The starting design is an antibody Fv, a paired heavy-chain and light-chain variable domain, with no reliably predicted position on its target, the ribosomal-processing cysteine protease Prp from Ezakiella. All structures and binding changes here are computed, not observed in an experiment.

Target: MIVVTLFKNEKGFYGFRSQGHAGYDDYGKDIVCAAVSVLTHTVYRSAIVNCQLKKGDYTEKMIEDDDESLMEFISKVQSDDLDLIMRTLLEGVKSLVESYGQFVRLEMEE

Starting design: VH: EVQLVESGGGLVQPGGSLRLSCEASEIFFLLYWMNWVRQAPGKGLEWVSIITMFGYTNYADSVKGRFTISRDNSKNTMYLQMNSLRAEDTAVYYCARKMRGRPFDFWGQGTLVTVSS VL: QSVLTQPPSVSAAPGQKVTISCSGSSSNTDLRRLSWYQQLPGTAPKLLIYDASKRASGIPDRFSGSKSGTSATLGITGLQTGDEADYYCGTYDSSLKAWVFGGGTKLTVL

Residues are numbered sequentially along each chain. Each variant is built on and compared with the template, the best design so far.

Would you expect heavy-chain Arg102 to Ile, together with Pro103 to Asn, to destabilise the complex?

Result: Yes, it is predicted to be less stable, and the template stays. These CDR-H3 edits remove a positive charge and a rigid residue, but neither design has a dependable pose, so contacts cannot explain the decline.

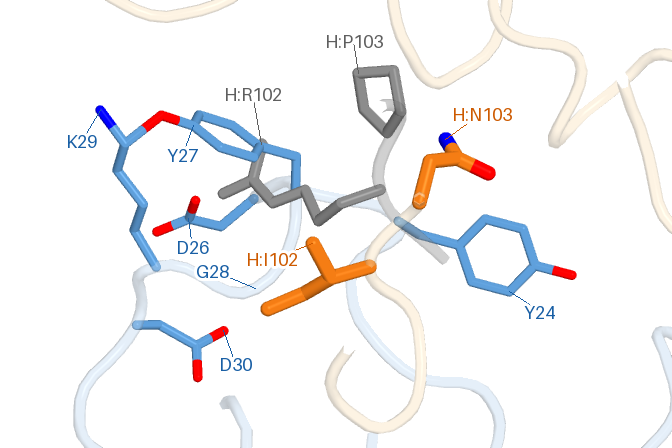
Heavy-chain Arg102 to Ile and Pro103 to Asn with target Tyr24, Tyr27 and Asp30, showing old side chains in gray, new ones in orange and target residues in blue. These views use one predicted model apiece and draw its polar contacts as dashes; the discussion ignores those that don't recur across predictions.

How does the heavy-chain Phe54 to Arg variant bind compared with the template?

Result: It is predicted to bind more tightly and becomes the template. A definite pose now emerges. The CDR-H2 arginine lies against target Ser37 and His41 in a helix, and Met62, Glu64 and Met71 in the strands. It hydrogen-bonds to target Thr40 and Ser69 and forms a salt bridge with Glu64. A long side chain with a charged tip seems to suit this partly greasy, partly polar site.

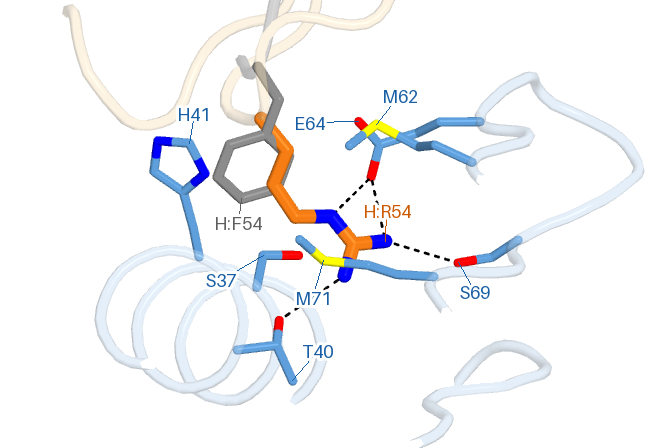
Heavy-chain Phe54 to Arg with target Thr40, His41, Glu64 and Ser69.

With heavy-chain Leu30 to Tyr and Tyr56 to Trp, is the variant a stronger binder or a weaker one?

Result: A stronger one, by prediction, and both edits are carried forward. In CDR-H1, Leu30 had no lasting contact, whereas the tyrosine reaches the target helix, touching Val38 and hydrogen-bonding to His41. In CDR-H2, Tyr56 covered target Met62, Ile63 and Glu64, and the larger tryptophan extends to Asp65. Either edit or both could account for the gain.

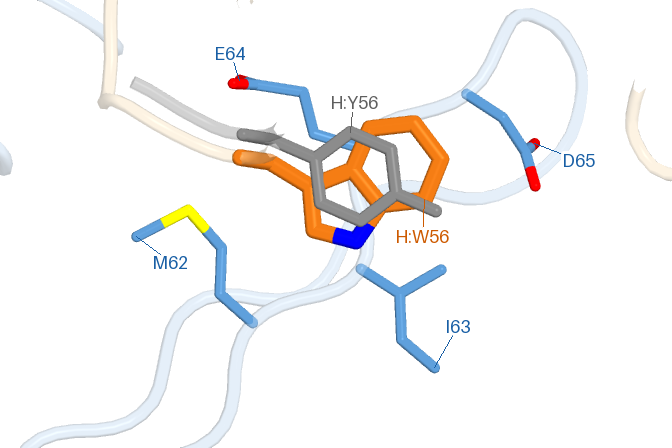
Heavy-chain Tyr56 to Trp with target Met62, Ile63, Glu64 and Asp65.

What does heavy-chain Trp56 to Phe do to binding?

Result: It weakens predicted binding, so tryptophan stays. The smaller ring keeps target Met62 and Glu64 but loses Ile63 and Asp65, and heavy-chain Tyr30 drops its hydrogen bond to target His41. A new contact between light-chain Arg33 and target Tyr24 does not compensate. This strand appears to favor a broad aromatic surface.

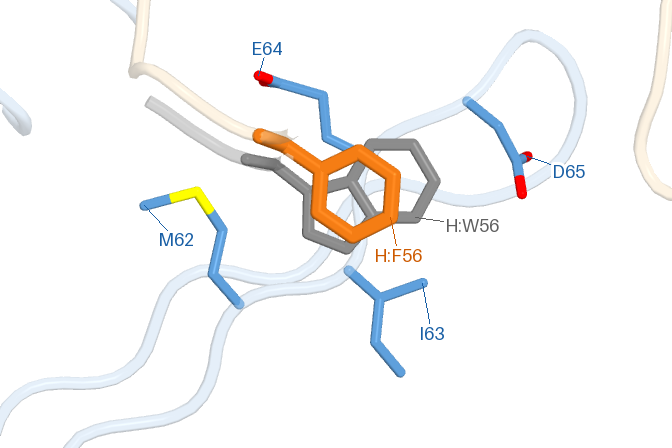
Heavy-chain Trp56 to Phe with target Met62 through Asp65.

Would you expect heavy-chain Thr52 to Lys, with Gly101 to Tyr, to destabilise the complex?

Result: Yes, predicted stability falls sharply, and the template stays. Thr52 in CDR-H2 hydrogen-bonded to target Glu64, and the backbone of Gly101 in CDR-H3 to Asp66. The variant has no reliable pose. Both replacements are much larger and may crowd the interface, though their effects cannot be separated.

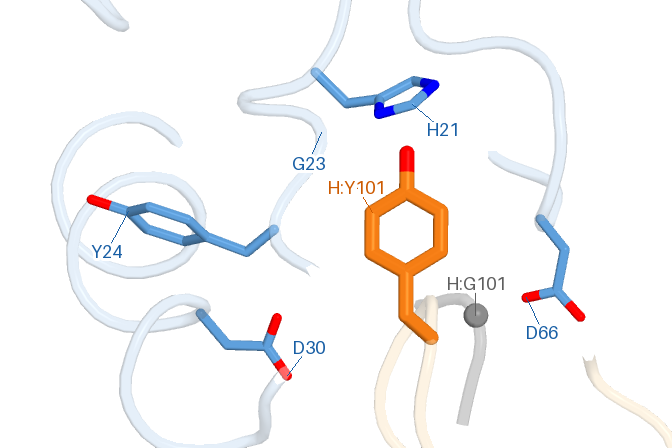
Heavy-chain Gly101 to Tyr, laid onto the template's pose, with target His21, Tyr24, Asp30 and Asp66.

How does the variant with heavy-chain Arg100 to Asn and light-chain Asp51 to Arg bind compared with the template?

Result: It is predicted to bind far more weakly and is set aside. Arg100 in CDR-H3 rested against target His21, paired with Glu64, and hydrogen-bonded to Ser69 and the backbone of Asp65 and Glu68. The short, neutral asparagine only grazes target His21, Asp30 and Cys33. Heavy-chain Tyr30 and Gly101 lose contacts too.

In CDR-L2, Asp51 just brushed target Asp25, while its replacement meets Tyr24 and bonds to its backbone. Losing the Arg100 network is a plausible cause, but that edit is not tested alone.

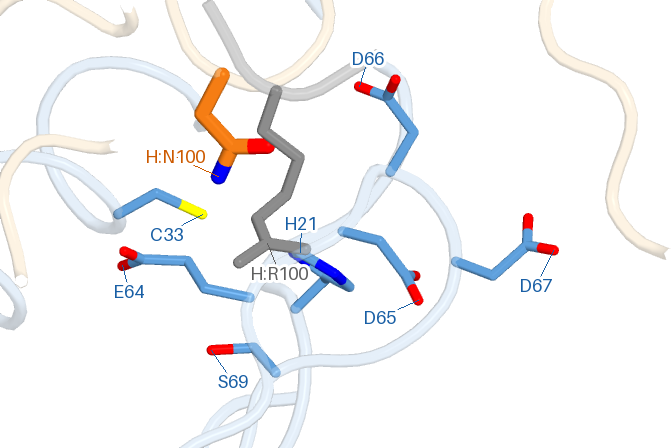
Heavy-chain Arg100 to Asn with target His21, Cys33, Glu64, Asp65 and Ser69.

Is the heavy-chain Arg54 to Phe variant a stronger binder than the template, or a weaker one?

Result: A much weaker one, as modelled, so arginine stays. Phenylalanine cannot supply the hydrogen bonds to target Thr40 and Ser69 or the salt bridge with Glu64, and the pose becomes uncertain again. Heavy-chain Tyr30 and Trp56 apparently cannot hold it without this anchor.

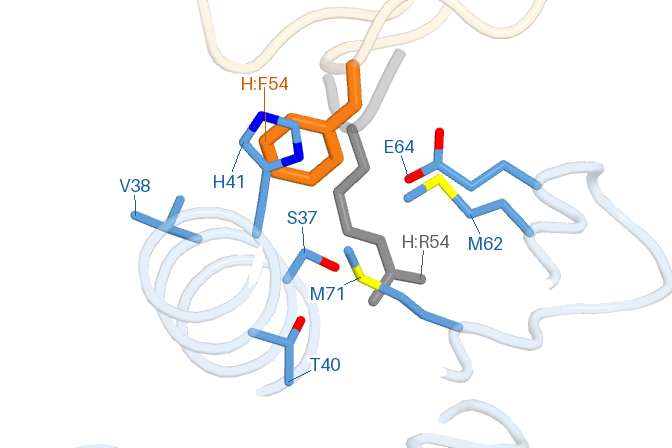
Heavy-chain Arg54 to Phe with target Thr40, His41, Met62 and Glu64.

What does light-chain Arg33 to Glu do to binding?

Result: It weakens predicted binding and is not kept. This CDR-L1 arginine bonded to the backbone of target Asp66 and formed a salt bridge with Asp67. Glutamate instead puts a negative charge against Asp66, which probably repels it. Light-chain Arg32 takes over the pairing with target Asp67, while heavy-chain Arg100 loses its own with Glu64.

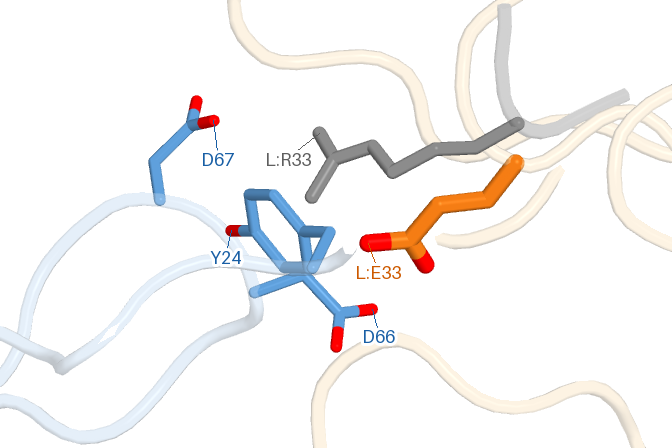
Light-chain Arg33 to Glu with target Tyr24, Asp66 and Asp67.

Would you expect heavy-chain Pro103 to Val to destabilise the complex?

Result: Yes, the complex is likely destabilised, and proline stays. Neither residue makes a steady target contact. Yet heavy-chain Arg100, Gly101 and Tyr30 lose hydrogen bonds to target Asp65, Asp66 and His41, respectively. Proline's rigid ring may hold CDR-H3 in a shape that positions its neighbours.

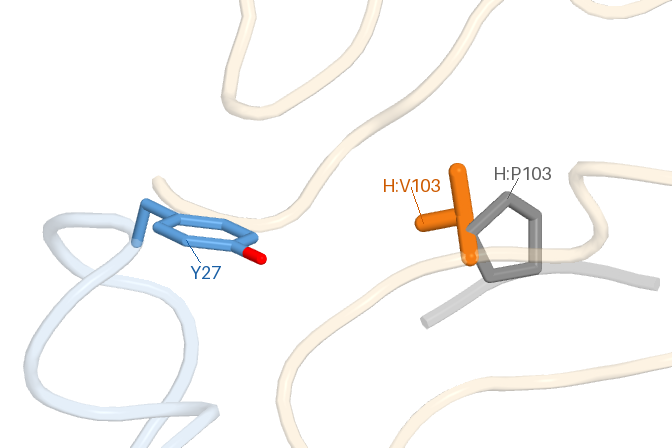
Heavy-chain Pro103 to Val with target Tyr27.

How does the light-chain Ser94 to Arg variant bind compared with the template?

Result: It is predicted to bind about equally, so the template stays. In CDR-L3, serine's hydrogen bond to target Asp67 becomes a salt bridge. Meanwhile, light-chain Arg33 gives up its bonds to target Asp66 and Asp67 and engages Tyr24 and Asp25. The added charge seems mainly to redistribute partners.

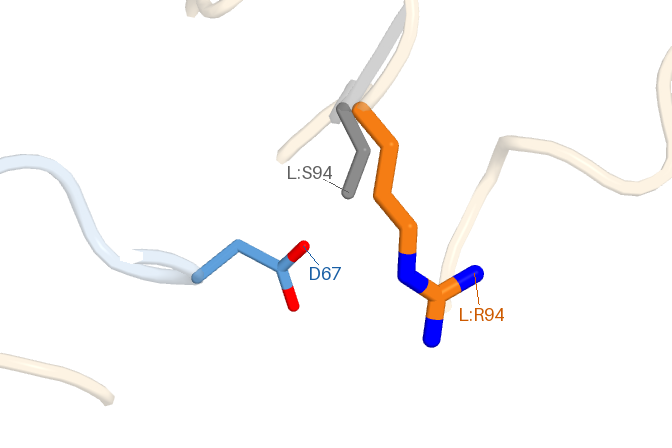
Light-chain Ser94 to Arg with target Asp67.

Is the heavy-chain Lys98 to Arg variant a stronger binder than the template, or a weaker one?

Result: A stronger one, by prediction, and it becomes the template. Both residues form a salt bridge from CDR-H3 to target Asp66. Around it, heavy-chain Arg100 gains a bond to the Asp66 backbone but loses its pairing with Glu64. Light-chain Arg33 and Trp99 lose hydrogen bonds to target Asp66, and Arg33 meets Tyr24. Arginine's broader charged group may fit the aspartate better, but these mixed changes do not clearly explain the gain.

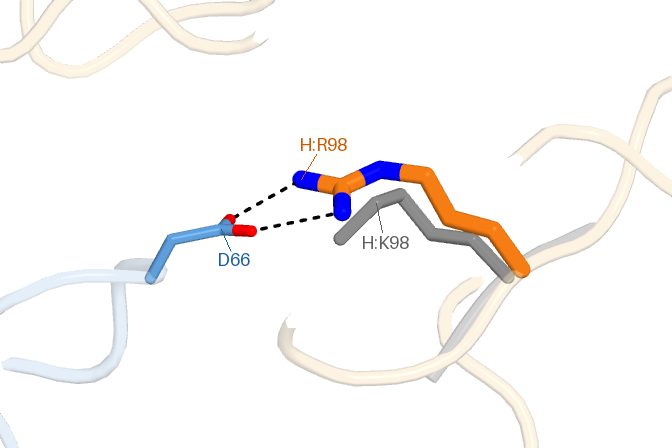
Heavy-chain Lys98 to Arg with target Asp66.

What do heavy-chain Arg100 to Leu and light-chain Tyr92 to Leu do to binding?

Result: They greatly weaken predicted binding, and neither is kept. Leu100 touches target His21, Cys33 and Asp66 but lacks arginine's hydrogen bonds to the Asp65 and Asp66 backbone. Tyr92 in CDR-L3 spanned target Asp65 through Asp67 and hydrogen-bonded to Asp65, whereas its replacement reaches only Asp66. Nonpolar side chains probably serve this acidic stretch poorly, though each edit's share is unknown.

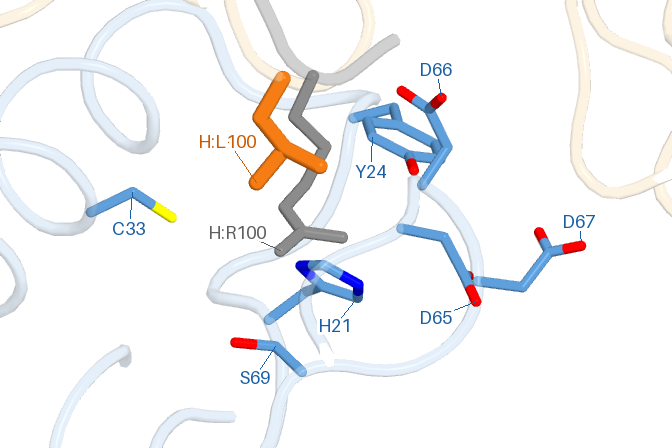
Heavy-chain Arg100 to Leu with target His21, Cys33, Asp65 and Asp66.

With heavy-chain Arg98 now in place, would you expect heavy-chain Arg54 to Phe to destabilise the complex?

Result: Yes, the predicted loss is large, and arginine stays. This time the pose holds. Phenylalanine touches the same target residues, Ser37, His41, Met62, Glu64 and Met71, and its backbone bonds to Glu64. The salt bridge and the hydrogen bonds to Thr40 and Ser69 are missing, suggesting that filling the site is not enough without the charged tip.

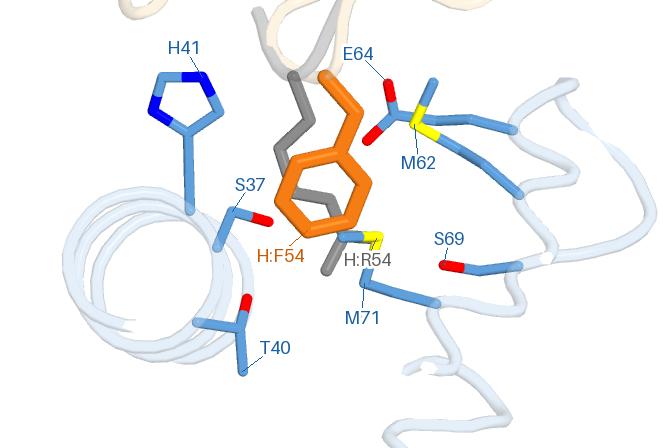
Heavy-chain Arg54 to Phe with target Thr40, Glu64, Ser69 and Met71.

How does the variant with light-chain Tyr50 to Phe and Tyr92 to Trp bind compared with the template?

Result: Predicted binding is about the same, and the template stays. Framework position 50 makes no steady target contact with either ring. Trp92 covers target Asp65 through Asp67 as tyrosine did, with its hydrogen bond going to Asp67 instead of Asp65. Light-chain Arg33 gains a salt bridge with target Asp25, without evident benefit.

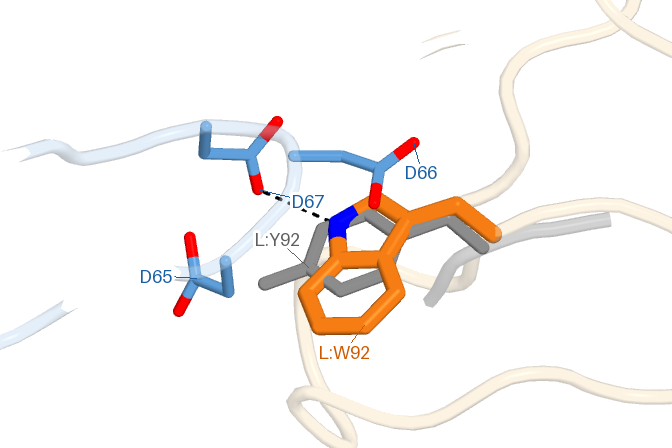
Light-chain Tyr92 to Trp with target Asp65, Asp66 and Asp67.

Does light-chain Tyr92 to Trp alone give a stronger binder or a weaker one?

Result: Neither; it is predicted to bind about equally, and tyrosine stays. Again the ring covers the same target aspartates and the hydrogen bond moves to Asp67. Either hydrogen-bonding aromatic seems to serve, which also implies that light-chain Tyr50 to Phe mattered little.

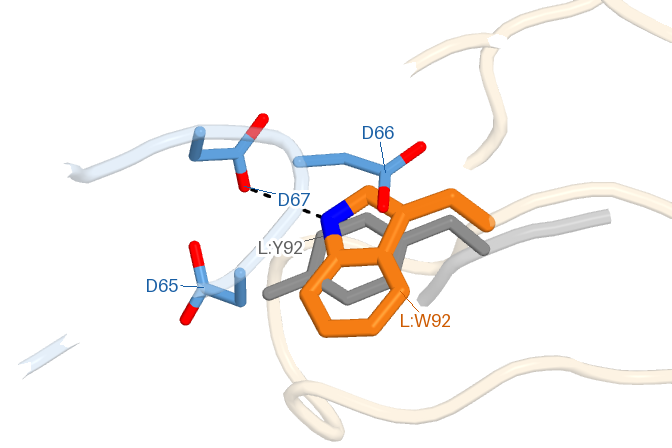
Light-chain Tyr92 to Trp with target Asp65 through Asp67.

What does heavy-chain Arg98 to Asn do to binding?

Result: It weakens predicted binding, so arginine stays. Short, uncharged asparagine loses the salt bridge to target Asp66 and finds no other lasting contact. Light-chain Arg33 pairs with that aspartate instead, apparently without making up the loss.

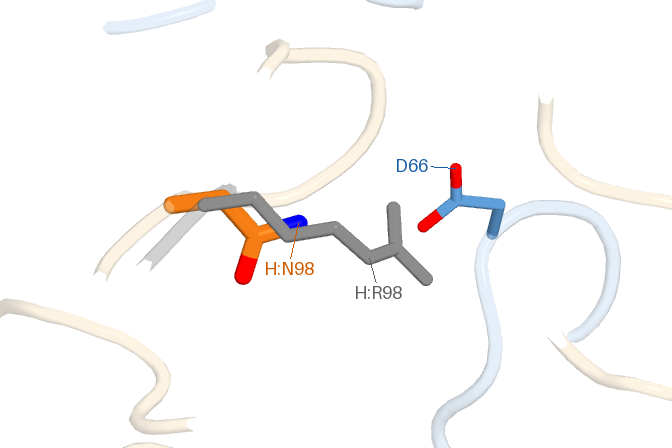
Heavy-chain Arg98 to Asn with target Asp66.

The best design overall carries heavy-chain Leu30 to Tyr, Phe54 to Arg, Tyr56 to Trp and Lys98 to Arg. It is predicted to bind far better than the start, with moderate confidence in the modelled interface.

Final design: VH: EVQLVESGGGLVQPGGSLRLSCEASEIFFYLYWMNWVRQAPGKGLEWVSIITMRGWTNYADSVKGRFTISRDNSKNTMYLQMNSLRAEDTAVYYCARRMRGRPFDFWGQGTLVTVSS VL: QSVLTQPPSVSAAPGQKVTISCSGSSSNTDLRRLSWYQQLPGTAPKLLIYDASKRASGIPDRFSGSKSGTSATLGITGLQTGDEADYYCGTYDSSLKAWVFGGGTKLTVL

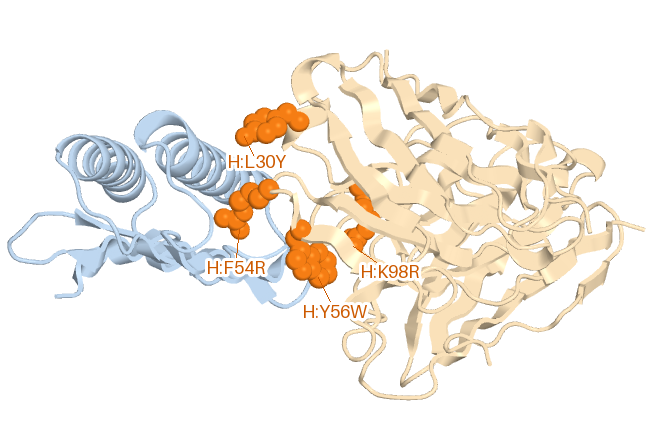
The whole final complex, with the target pale blue, the binder pale orange and side chains that differ from the start as orange spheres.

The predictions favor a binder that anchors between the target's helix and strands and surrounds its acidic stretch, Glu64 through Glu68, with positive charges and hydrogen-bond donors. Heavy-chain Arg54 is the clearest requirement, reaching target Thr40, Glu64 and Ser69. Opposite target Asp66, heavy-chain position 98 does best with arginine, ahead of lysine, and worse with asparagine. Heavy-chain Arg100 appears valuable for bonding to the target backbone, though it changes only in paired edits.

Large aromatics are favored nearby: heavy-chain Trp56 along target Met62 through Asp65, tyrosine or tryptophan at light-chain 92 over the aspartates, and possibly heavy-chain Tyr30 at target His41. In the final model, heavy-chain Arg102 also pairs with target Asp30, and light-chain Lys97 with Asp65 and Glu68.

The predictions argue against phenylalanine at heavy-chain 54 or 56, a negative charge at light-chain 33, enlarging heavy-chain Thr52 and Gly101 together, and replacing heavy-chain Pro103. Extra positive charge, as at light-chain 94, brings no expected gain where it merely takes over another residue's partner.